# Side-chain requirements of a minibinder for a Bacillaceae glycosyltransferase

The target is a glycosyltransferase from Bacillaceae, possibly a single domain of the enzyme, with the sequence: MPKIDEGLAQHDDLISILIPLRNEERNVPGLVQSLKELHDQNIEVLFLDDHSSDQTYNLLTELTKDRKNFHVRKGKPLPANWVGKVHACHQLSALAKGDYLFL

The starting design is a 93-residue minibinder with the sequence: NGKMTVIMAFGGLTFVINLEQDPDDPDKFSGSMEVSGDVSDKEVIRNLRRLIRILRRMLREAERNGNKLMAMITRIFIRLLTSLLRKVKKRSQ

A model of the two together, with the target as the first chain:
């Protein structure tokens, strides 16, 4: 059996996702459920509550506590490992342009 | 409310993706993306191809599960990344 991609899926295929949220209590349950349904993918998710005044933080905490790859933080500071990911010095210009998409 | 920022990291690259719901059509979203990272164009091309492949698997999973939100977001990401890949390939010539 070739071990090419099976062995490497641990490190190089991890997708790290940071989602800042503020006052989204109505959307959090659907968002968390949608992310939980990605069983086949190697992801980690950090939800960042940006000073919500509604139930956003409480819902995030309750709905993610059963998943080790989901984390919740209040709006600062970012964990040190995430700062490094954001600060990765990349000189690719902002080549990507937003498009208006019909879905 | 109708706007969402997602920050994604993969392969030494960081992507900031801004999603906005069309105020006149709740089923329409637009997206923009900024990318950064200290890697060569060759490595960018390699890692974008890998990421697009993973996202296509994610899209199939979302579609199989009836996960409309994830399918929509993933299609936007694939489109933005495919456009970026073309631009980087052209620049690297």
């Amino acid at each position: 059996m070739p071990k090419i991609d099976e062995g490497l899926a641990q490190h190089d295929d991890l997708i790290s996702i940071l989602i800042p949220l503020r006052n989204e209590e109505r959307n959090v349950p659907g968002l968390v459920q949608s992310l939980k349904e990605l069983h086949d993918q190697n992801i980690e998710v950090l939800f960042l509550d940006d000073h919500s005044s509604d139930q956003t933080y409480n819902l995030l905490t309750e709905l993610t506590k059963d998943r080790k790859n989901f984390h919740v933080r209040k709006g600062k500071p970012l964990p040190a490992n995430w700062v490094g990911k954001v600060h990765a010095c990349h000189q690719l210009s902002a080549l990507a342009k937003g498009d208006y998409l019909f879905l | 409310n109708g706007k969402m920022t997602v920050i994604m990291a993969f392969g030494g690259l960081t992507f900031v993706i801004n999603l906005e719901q069309d105020p006149d059509d709740p089923d329409k979203f637009s997206g923009s993306m900024e990318v950064s990272g200290d890697v060569s164009d060759k490595e960018v091309i390699r890692n974008l191809r890998r990421l697009i492949r993973i996202l296509r698997r994610m899209l199939r999973e979302a579609e199989r599960n009836g996960n409309k939100l994830m399918a929509m977001i993933t299609r936007i990401f694939i489109r933005l990344l495919t456009s970026l890949l073309r631009k980087v390939k052209k620049r690297s010539q």

All structures and outcomes described here are computed predictions, and none rests on a measured affinity.

The site combines an exposed strand of the target with a neighbouring helix and loop. The binder's first strand pairs with that strand through backbone hydrogen bonds, from Ile7 to target Leu18 and from Ala9 to target Ser16, while binder Met8, Phe10 and Leu51 gather around target Ile15. Alongside, binder Met58, Leu69 and Met70 cover a hydrophobic surface formed by target Leu31, Leu35 and Leu38. At its polar rim, binder Glu61 and Arg64 meet the target loop from His39 to Gln41, and binder Asn67 hydrogen-bonds to target Ser34 and Glu37.

Each mutant carries one or more edits to the binder and is compared with the current lead, the best design up to that point.

## The paired strand and its surroundings

Met4→Leu/Leu84→Val is expected to make little difference to the starting design. On the first strand, Met4 only grazes target Ile19, and leucine makes similarly light contact with target Ile19 and Leu21. Position 84, on the second helix, has no lasting partner in either form. The binder moves and its Phe10 picks up target Leu14, but these exchanges of one hydrophobic residue for another bring no clear benefit and are not kept.

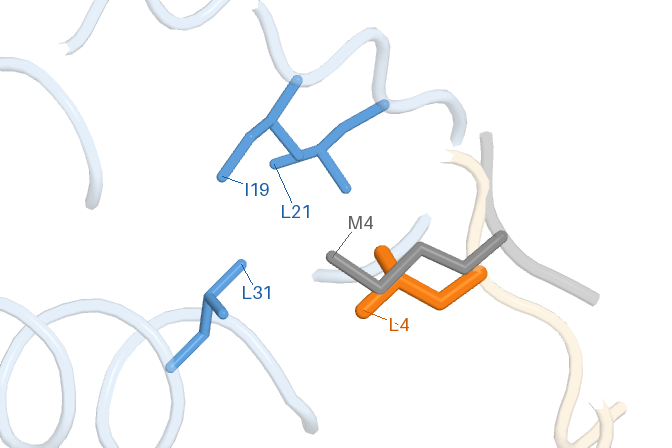
Met4→Leu near target Ile19, Leu21 and Leu31, with the old side chain in gray, the new one in orange and target residues in blue. The close-ups each come from a single predicted structure, whose polar contacts are dashed; the text follows the consensus of the predictions, so the two can differ.

Val6→Leu is predicted to be neutral. Valine at this first-strand position brushes target Ile17 and Leu18, whereas the longer leucine rests against target Ile19. In the altered pose, binder Ile7 also meets target Leu95 and binder Val16 meets target Gln91. The added packing does not translate into a better design, so valine stays.

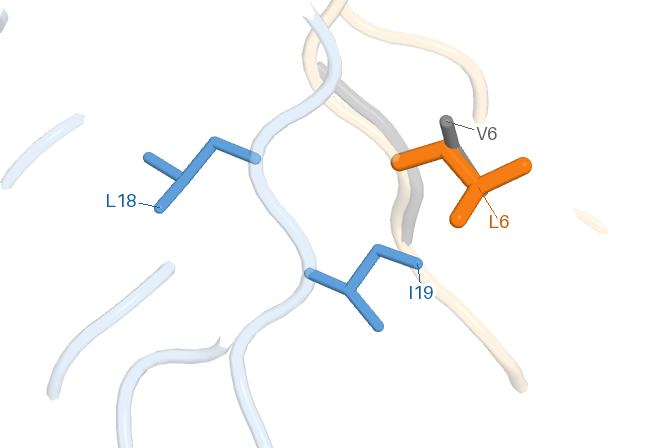
Val6→Leu beside target Leu18 and Ile19, with the old binder superimposed on the new pose.

With Asp22→Glu, the prediction is essentially unchanged. The edit lengthens a loop side chain while preserving its negative charge, and neither version settles against the target. Although the pose moves, the starting design remains the current lead.

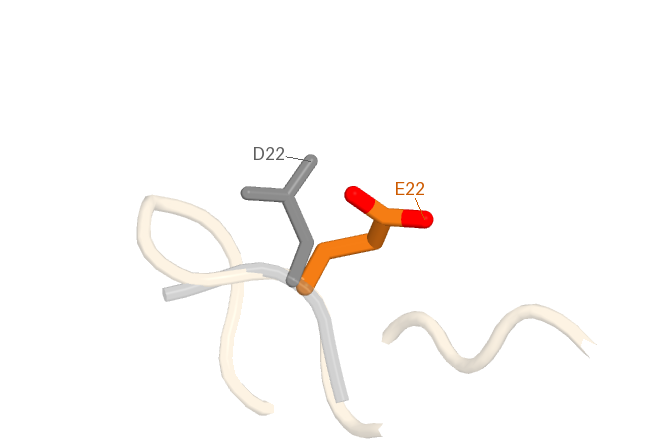
Asp22→Glu, with no target residue near enough to be drawn.

Ala9→Arg is expected to hurt. The backbone hydrogen bond to target Ser16 survives, but the side chain trades contact with target Lys85 for contact with target Trp82. As the binder repositions, its Ile54 leaves target Asp13, and its Glu61 loses both its packing against target Leu38 and its hydrogen bond to the backbone of target His39. A long, positively charged side chain may be hard to accommodate near the target's lysine, with consequences that reach the binder's first helix. The edit is discarded.

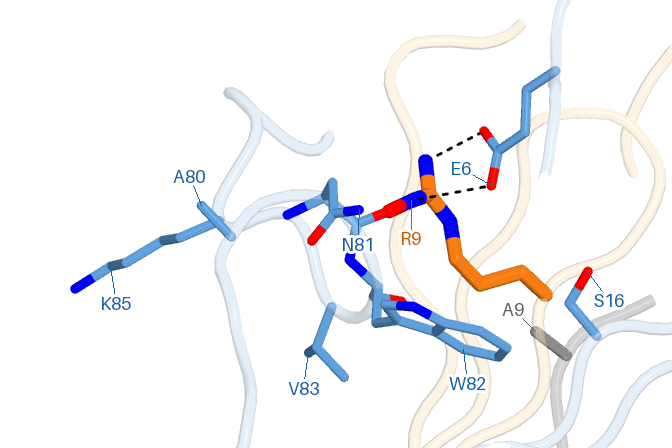
Ala9→Arg among target residues including Ser16, Trp82 and Lys85.

The mutant Met4→Val/Gly37→Asn comes out level with the current lead. The shorter valine gives up the faint contact with target Ile19, while loop position 37 goes from skimming target Ala88 to skimming target Leu92. The pose changes, and binder Ile7 gains target Trp82. Binder Glu61 loses its hydrogen bonds to target His39 and Gln41, and binder Asn67 its bond to the backbone of target Ser34. Those bonds may be dispensable, or the new packing may offset their loss. Neither edit is carried forward.

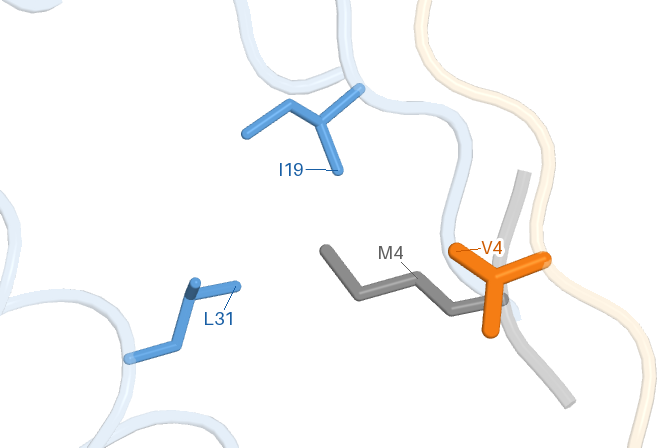
Met4→Val shown with target Ile19 and Leu31.

## The second helix and the ends of the paired strand

Arg79→Trp is expected neither to help nor to hurt. Arginine on the second helix has no consistent contact, whereas tryptophan lies against target Lys97 and Gly98 in a shifted pose. An aromatic ring can cover the aliphatic part of a lysine and the exposed backbone of a glycine, but covering this patch appears to be worth little. The current lead keeps its arginine.

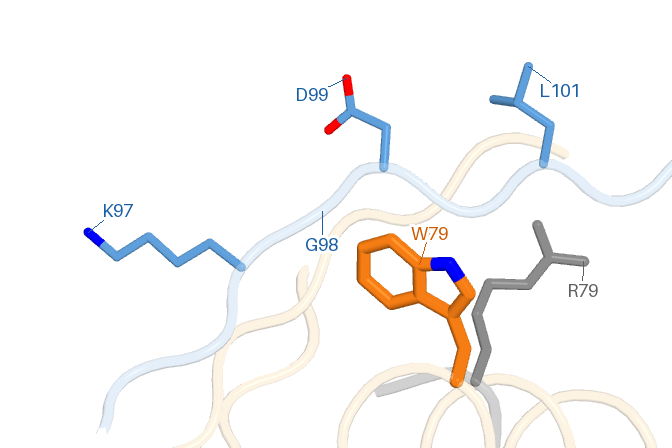
Arg79→Trp with target Lys97, Gly98, Asp99 and Leu101.

Gly2→Trp is expected to help, and this mutant becomes the current lead. Glycine, at the beginning of the first strand, has no side chain to offer and makes no stable contact. Tryptophan reaches target Asn27, and the binder adjusts its position. The broad indole ring plausibly extends the interface along the target helix that the binder already partly covers, although the change of pose may also contribute.

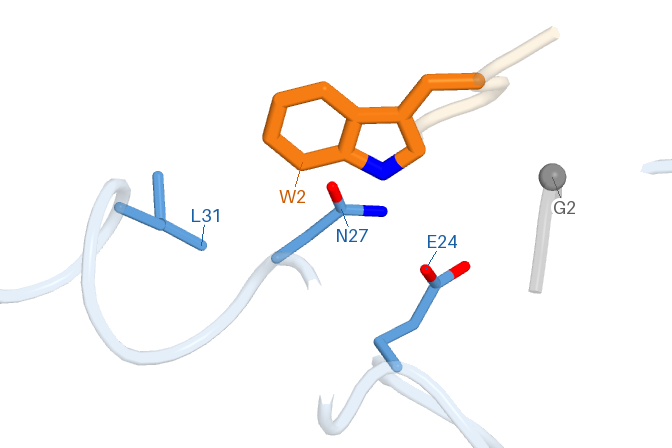
Gly2→Trp beside target Glu24, Asn27 and Leu31.

Added to the Trp2 design, Ala9→Ile/Glu34→Arg is expected to help, and both edits are carried forward. Ile9 retains the backbone hydrogen bond to target Ser16 and adds packing against that serine and target Trp82. On the third strand, Glu34 has no regular partner, and its replacement only just reaches target Ser93. A salt bridge between binder Arg50 and target Asp12 is lost.

Since arginine at position 9 also reaches target Trp82, that contact alone is an unlikely explanation. Isoleucine may fit better because it is compact, uncharged and well suited to a strand. The two edits are never separated, however, so the credit belongs to the pair.

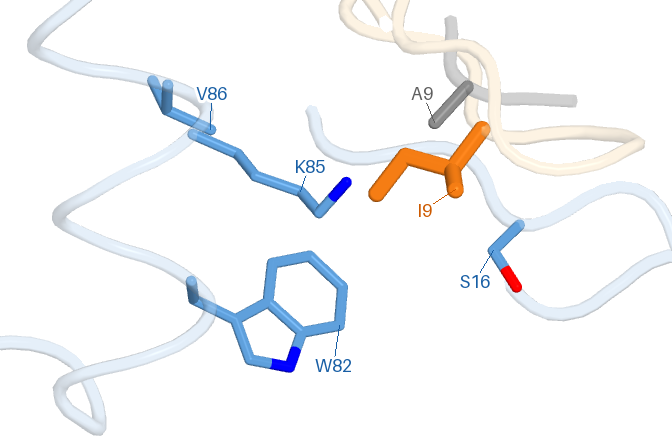
Ala9→Ile with target Ser16, Trp82, Lys85 and Val86.

## The flank near the target's C-terminal segment

No appreciable change is predicted for Met72→Ala/Leu84→Tyr. Both positions lie on the second helix, and neither holds a contact with the target, whether the side chain shrinks or becomes aromatic. Binder Ile9 loses its packing against target Trp82 without evident cost, a further reason not to overrate that contact. The edits are set aside.

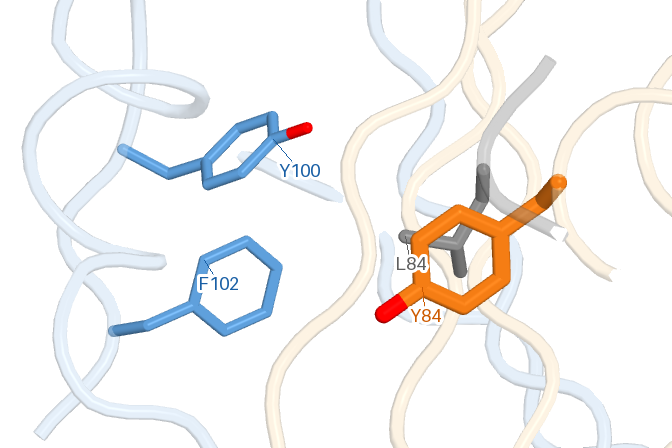
Leu84→Tyr shown with target Tyr100 and Phe102.

Val44→Lys leaves the prediction about where it stands. Valine on the first helix lightly touches target Phe102, and the charged lysine finds no steady partner. The binder shifts and its Leu69 comes away from target Leu31. Neither contact seems decisive in this setting, and the current lead is unchanged.

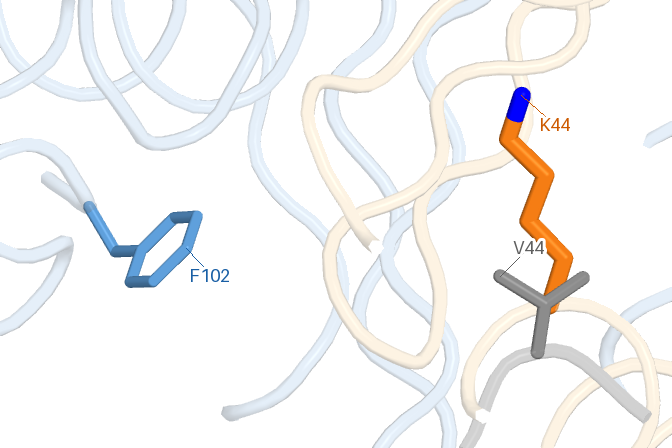
Val44→Lys near target Phe102.

The expected effect of Ser32→Asp is negligible. This third-strand position does not engage the target as either a small hydroxyl or a carboxylate. Further along the binder, Val35 gains a backbone hydrogen bond with target Leu101, but the extra bond brings no overall advantage and the edit is not retained.

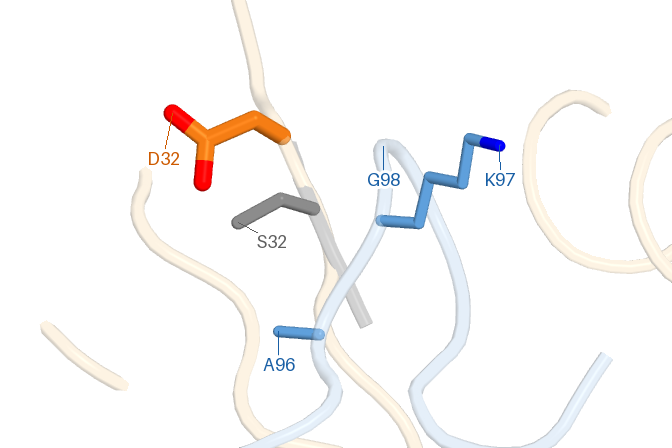
Ser32→Asp with target Ala96, Lys97 and Gly98.

## The polar rim and the periphery

Glu61→Leu is expected to hurt. From the first helix, glutamate lies against target Leu38 and Asp40 and hydrogen-bonds to target Gln41 and to the backbone of target His39 and Asp40. Leucine removes the close approach of two negative charges, but its side chain cannot form hydrogen bonds and merely brushes target Glu37 and Leu38. The pose shifts, breaking the salt bridge from binder Arg64 to target Asp40, the bond from binder Asn67 to the backbone of target Ser34, and the packing of binder Leu69 against target Leu31.

Earlier mutants tolerate the loss of some of these contacts, so the penalty probably reflects the wider collapse of the network around target Asp40. Glutamate is kept, its hydrogen bonds apparently outweighing any repulsion.

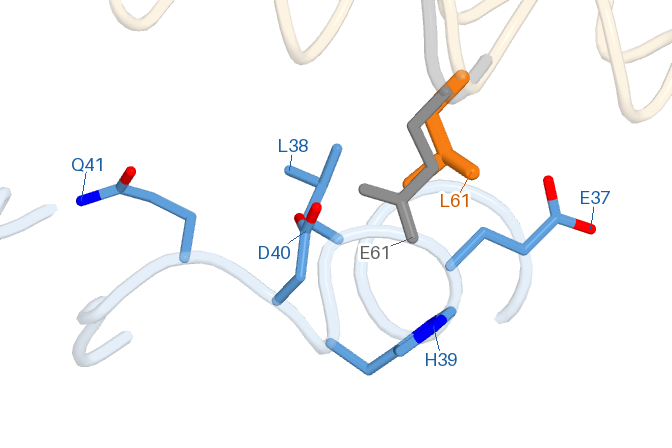
Glu61→Leu beside target Glu37, Leu38, His39, Asp40 and Gln41.

For Val16→Thr, the modelled result is a draw. Valine on the second strand makes glancing contact with target Cys89 and Leu95. Threonine has a similar shape but replaces a methyl group with a hydroxyl, and in the shifted pose those contacts lapse. They seem to contribute little, and the edit is not adopted.

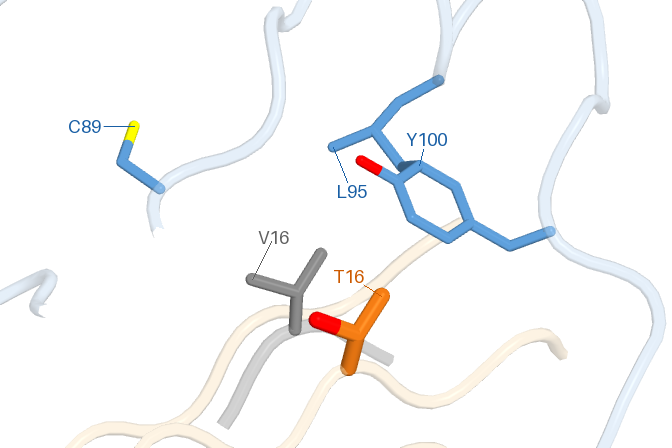
Val16→Thr with target Cys89, Leu95 and Tyr100.

Lys87→Ser is predicted to be inconsequential. Neither the long, charged lysine nor the short serine maintains contact with the target from this part of the second helix, which fits the lack of effect. The current lead stands.

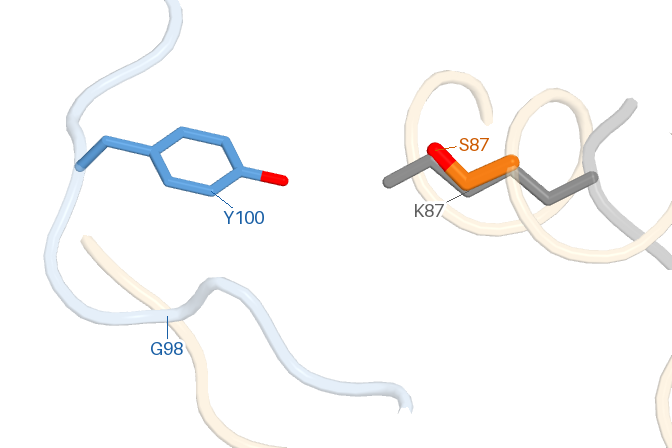
Lys87→Ser shown with target Gly98 and Tyr100.

## The middle of the paired strand and the end of the second helix

Met8→Ile/Ile76→Val is expected to perform much like the current lead. Met8 sits against target Ile15, and isoleucine preserves that contact while adding target Ile17. Position 76, on the second helix, stays out of steady contact. Either hydrophobic residue appears to suit position 8, but with no gain from the pair, neither edit is kept.

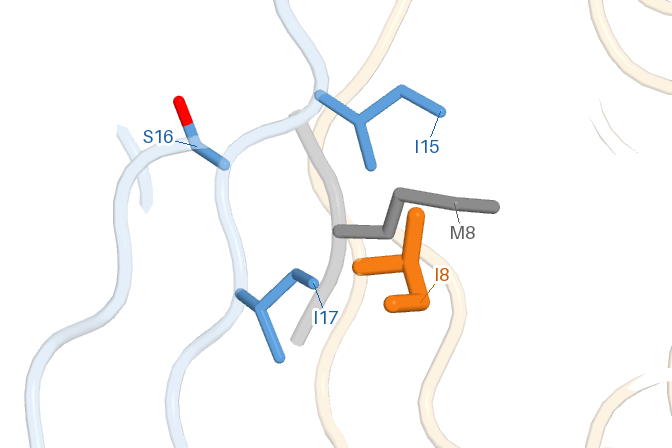
Met8→Ile beside target Ile15, Ser16 and Ile17.

Thr5→Ile is expected to hurt severely. In the current lead, this first-strand threonine rests against target Pro20. The mutant cannot be placed on the target with confidence, so its contacts cannot be read. Both residues branch at the β-carbon, but isoleucine is larger and lacks the hydroxyl. Crowding near the proline or the loss of a useful polar group could be responsible, although the contacts do not establish a cause. Threonine stays.

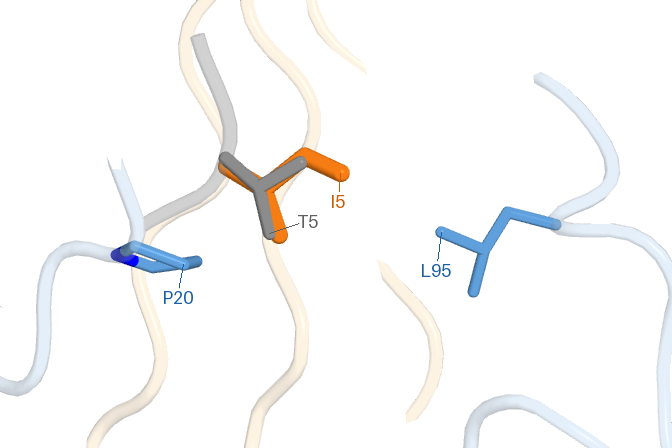
Thr5→Ile near target Pro20 and Leu95, with the mutant superimposed on the earlier design's pose.

Val88→Ile has no clear predicted effect. Near the end of the second helix, valine skims target Phe102, and the slightly larger isoleucine skims target Leu103 instead. Binder Ile54 also loses contact with target Ile15. One marginal hydrophobic contact replaces another at the edited position, and the edit is not carried forward.

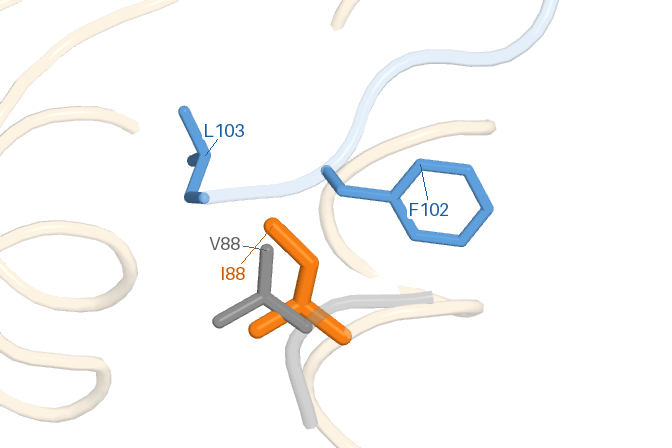
Val88→Ile with target Phe102 and Leu103.

## The interface as a whole

The best design overall carries Gly2→Trp/Ala9→Ile/Glu34→Arg. It is predicted to be far better than the starting design, and its interface is modelled with confidence.

Its sequence is: NWKMTVIMIFGGLTFVINLEQDPDDPDKFSGSMRVSGDVSDKEVIRNLRRLIRILRRMLREAERNGNKLMAMITRIFIRLLTSLLRKVKKRSQ

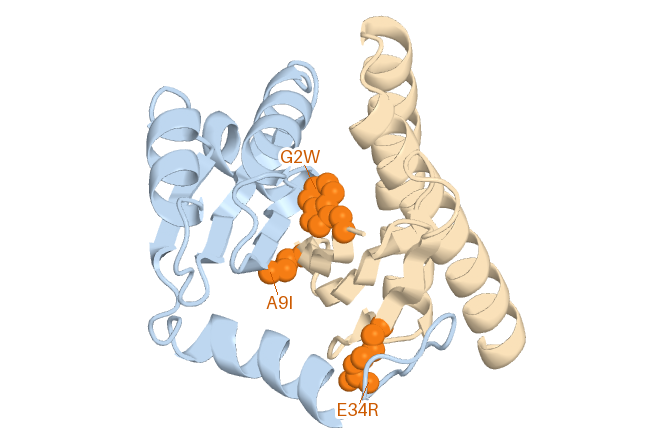
The final complex, with the target in pale blue, the binder in pale orange and the side chains that differ from the start as orange spheres.

The predictions favor a binder whose first strand pairs with target Ser16 and Leu18 through the backbone of positions 9 and 7. Along that strand, they favor tryptophan at position 2, against target Asn27 and Leu31, and threonine at position 5, against target Pro20. Position 8 accepts methionine or isoleucine beside target Ile15. Isoleucine is favored at position 9, on evidence obtained only together with binder Arg34.

The remaining hydrophobic contacts come from binder Phe10, Leu51 and Ile54 around target Ile15, and from binder Met4, Met58, Leu69 and Met70 over target Leu31, Leu35 and Leu38. Of these, only position 4 is varied, and it tolerates leucine or valine. At the rim, the predictions favor a hydrogen-bonding glutamate at position 61, accompanied in the model by binder Arg64 and Asn67, while binder Arg50 forms a separate salt bridge with target Asp13.

The edits to avoid are arginine at position 9, leucine at position 61 and, above all, isoleucine at position 5. Extra contacts near the target's C-terminal segment offer little predicted return. The models instead favor added packing at the ends of the paired strand, with the binder's Thr5 and polar rim left intact.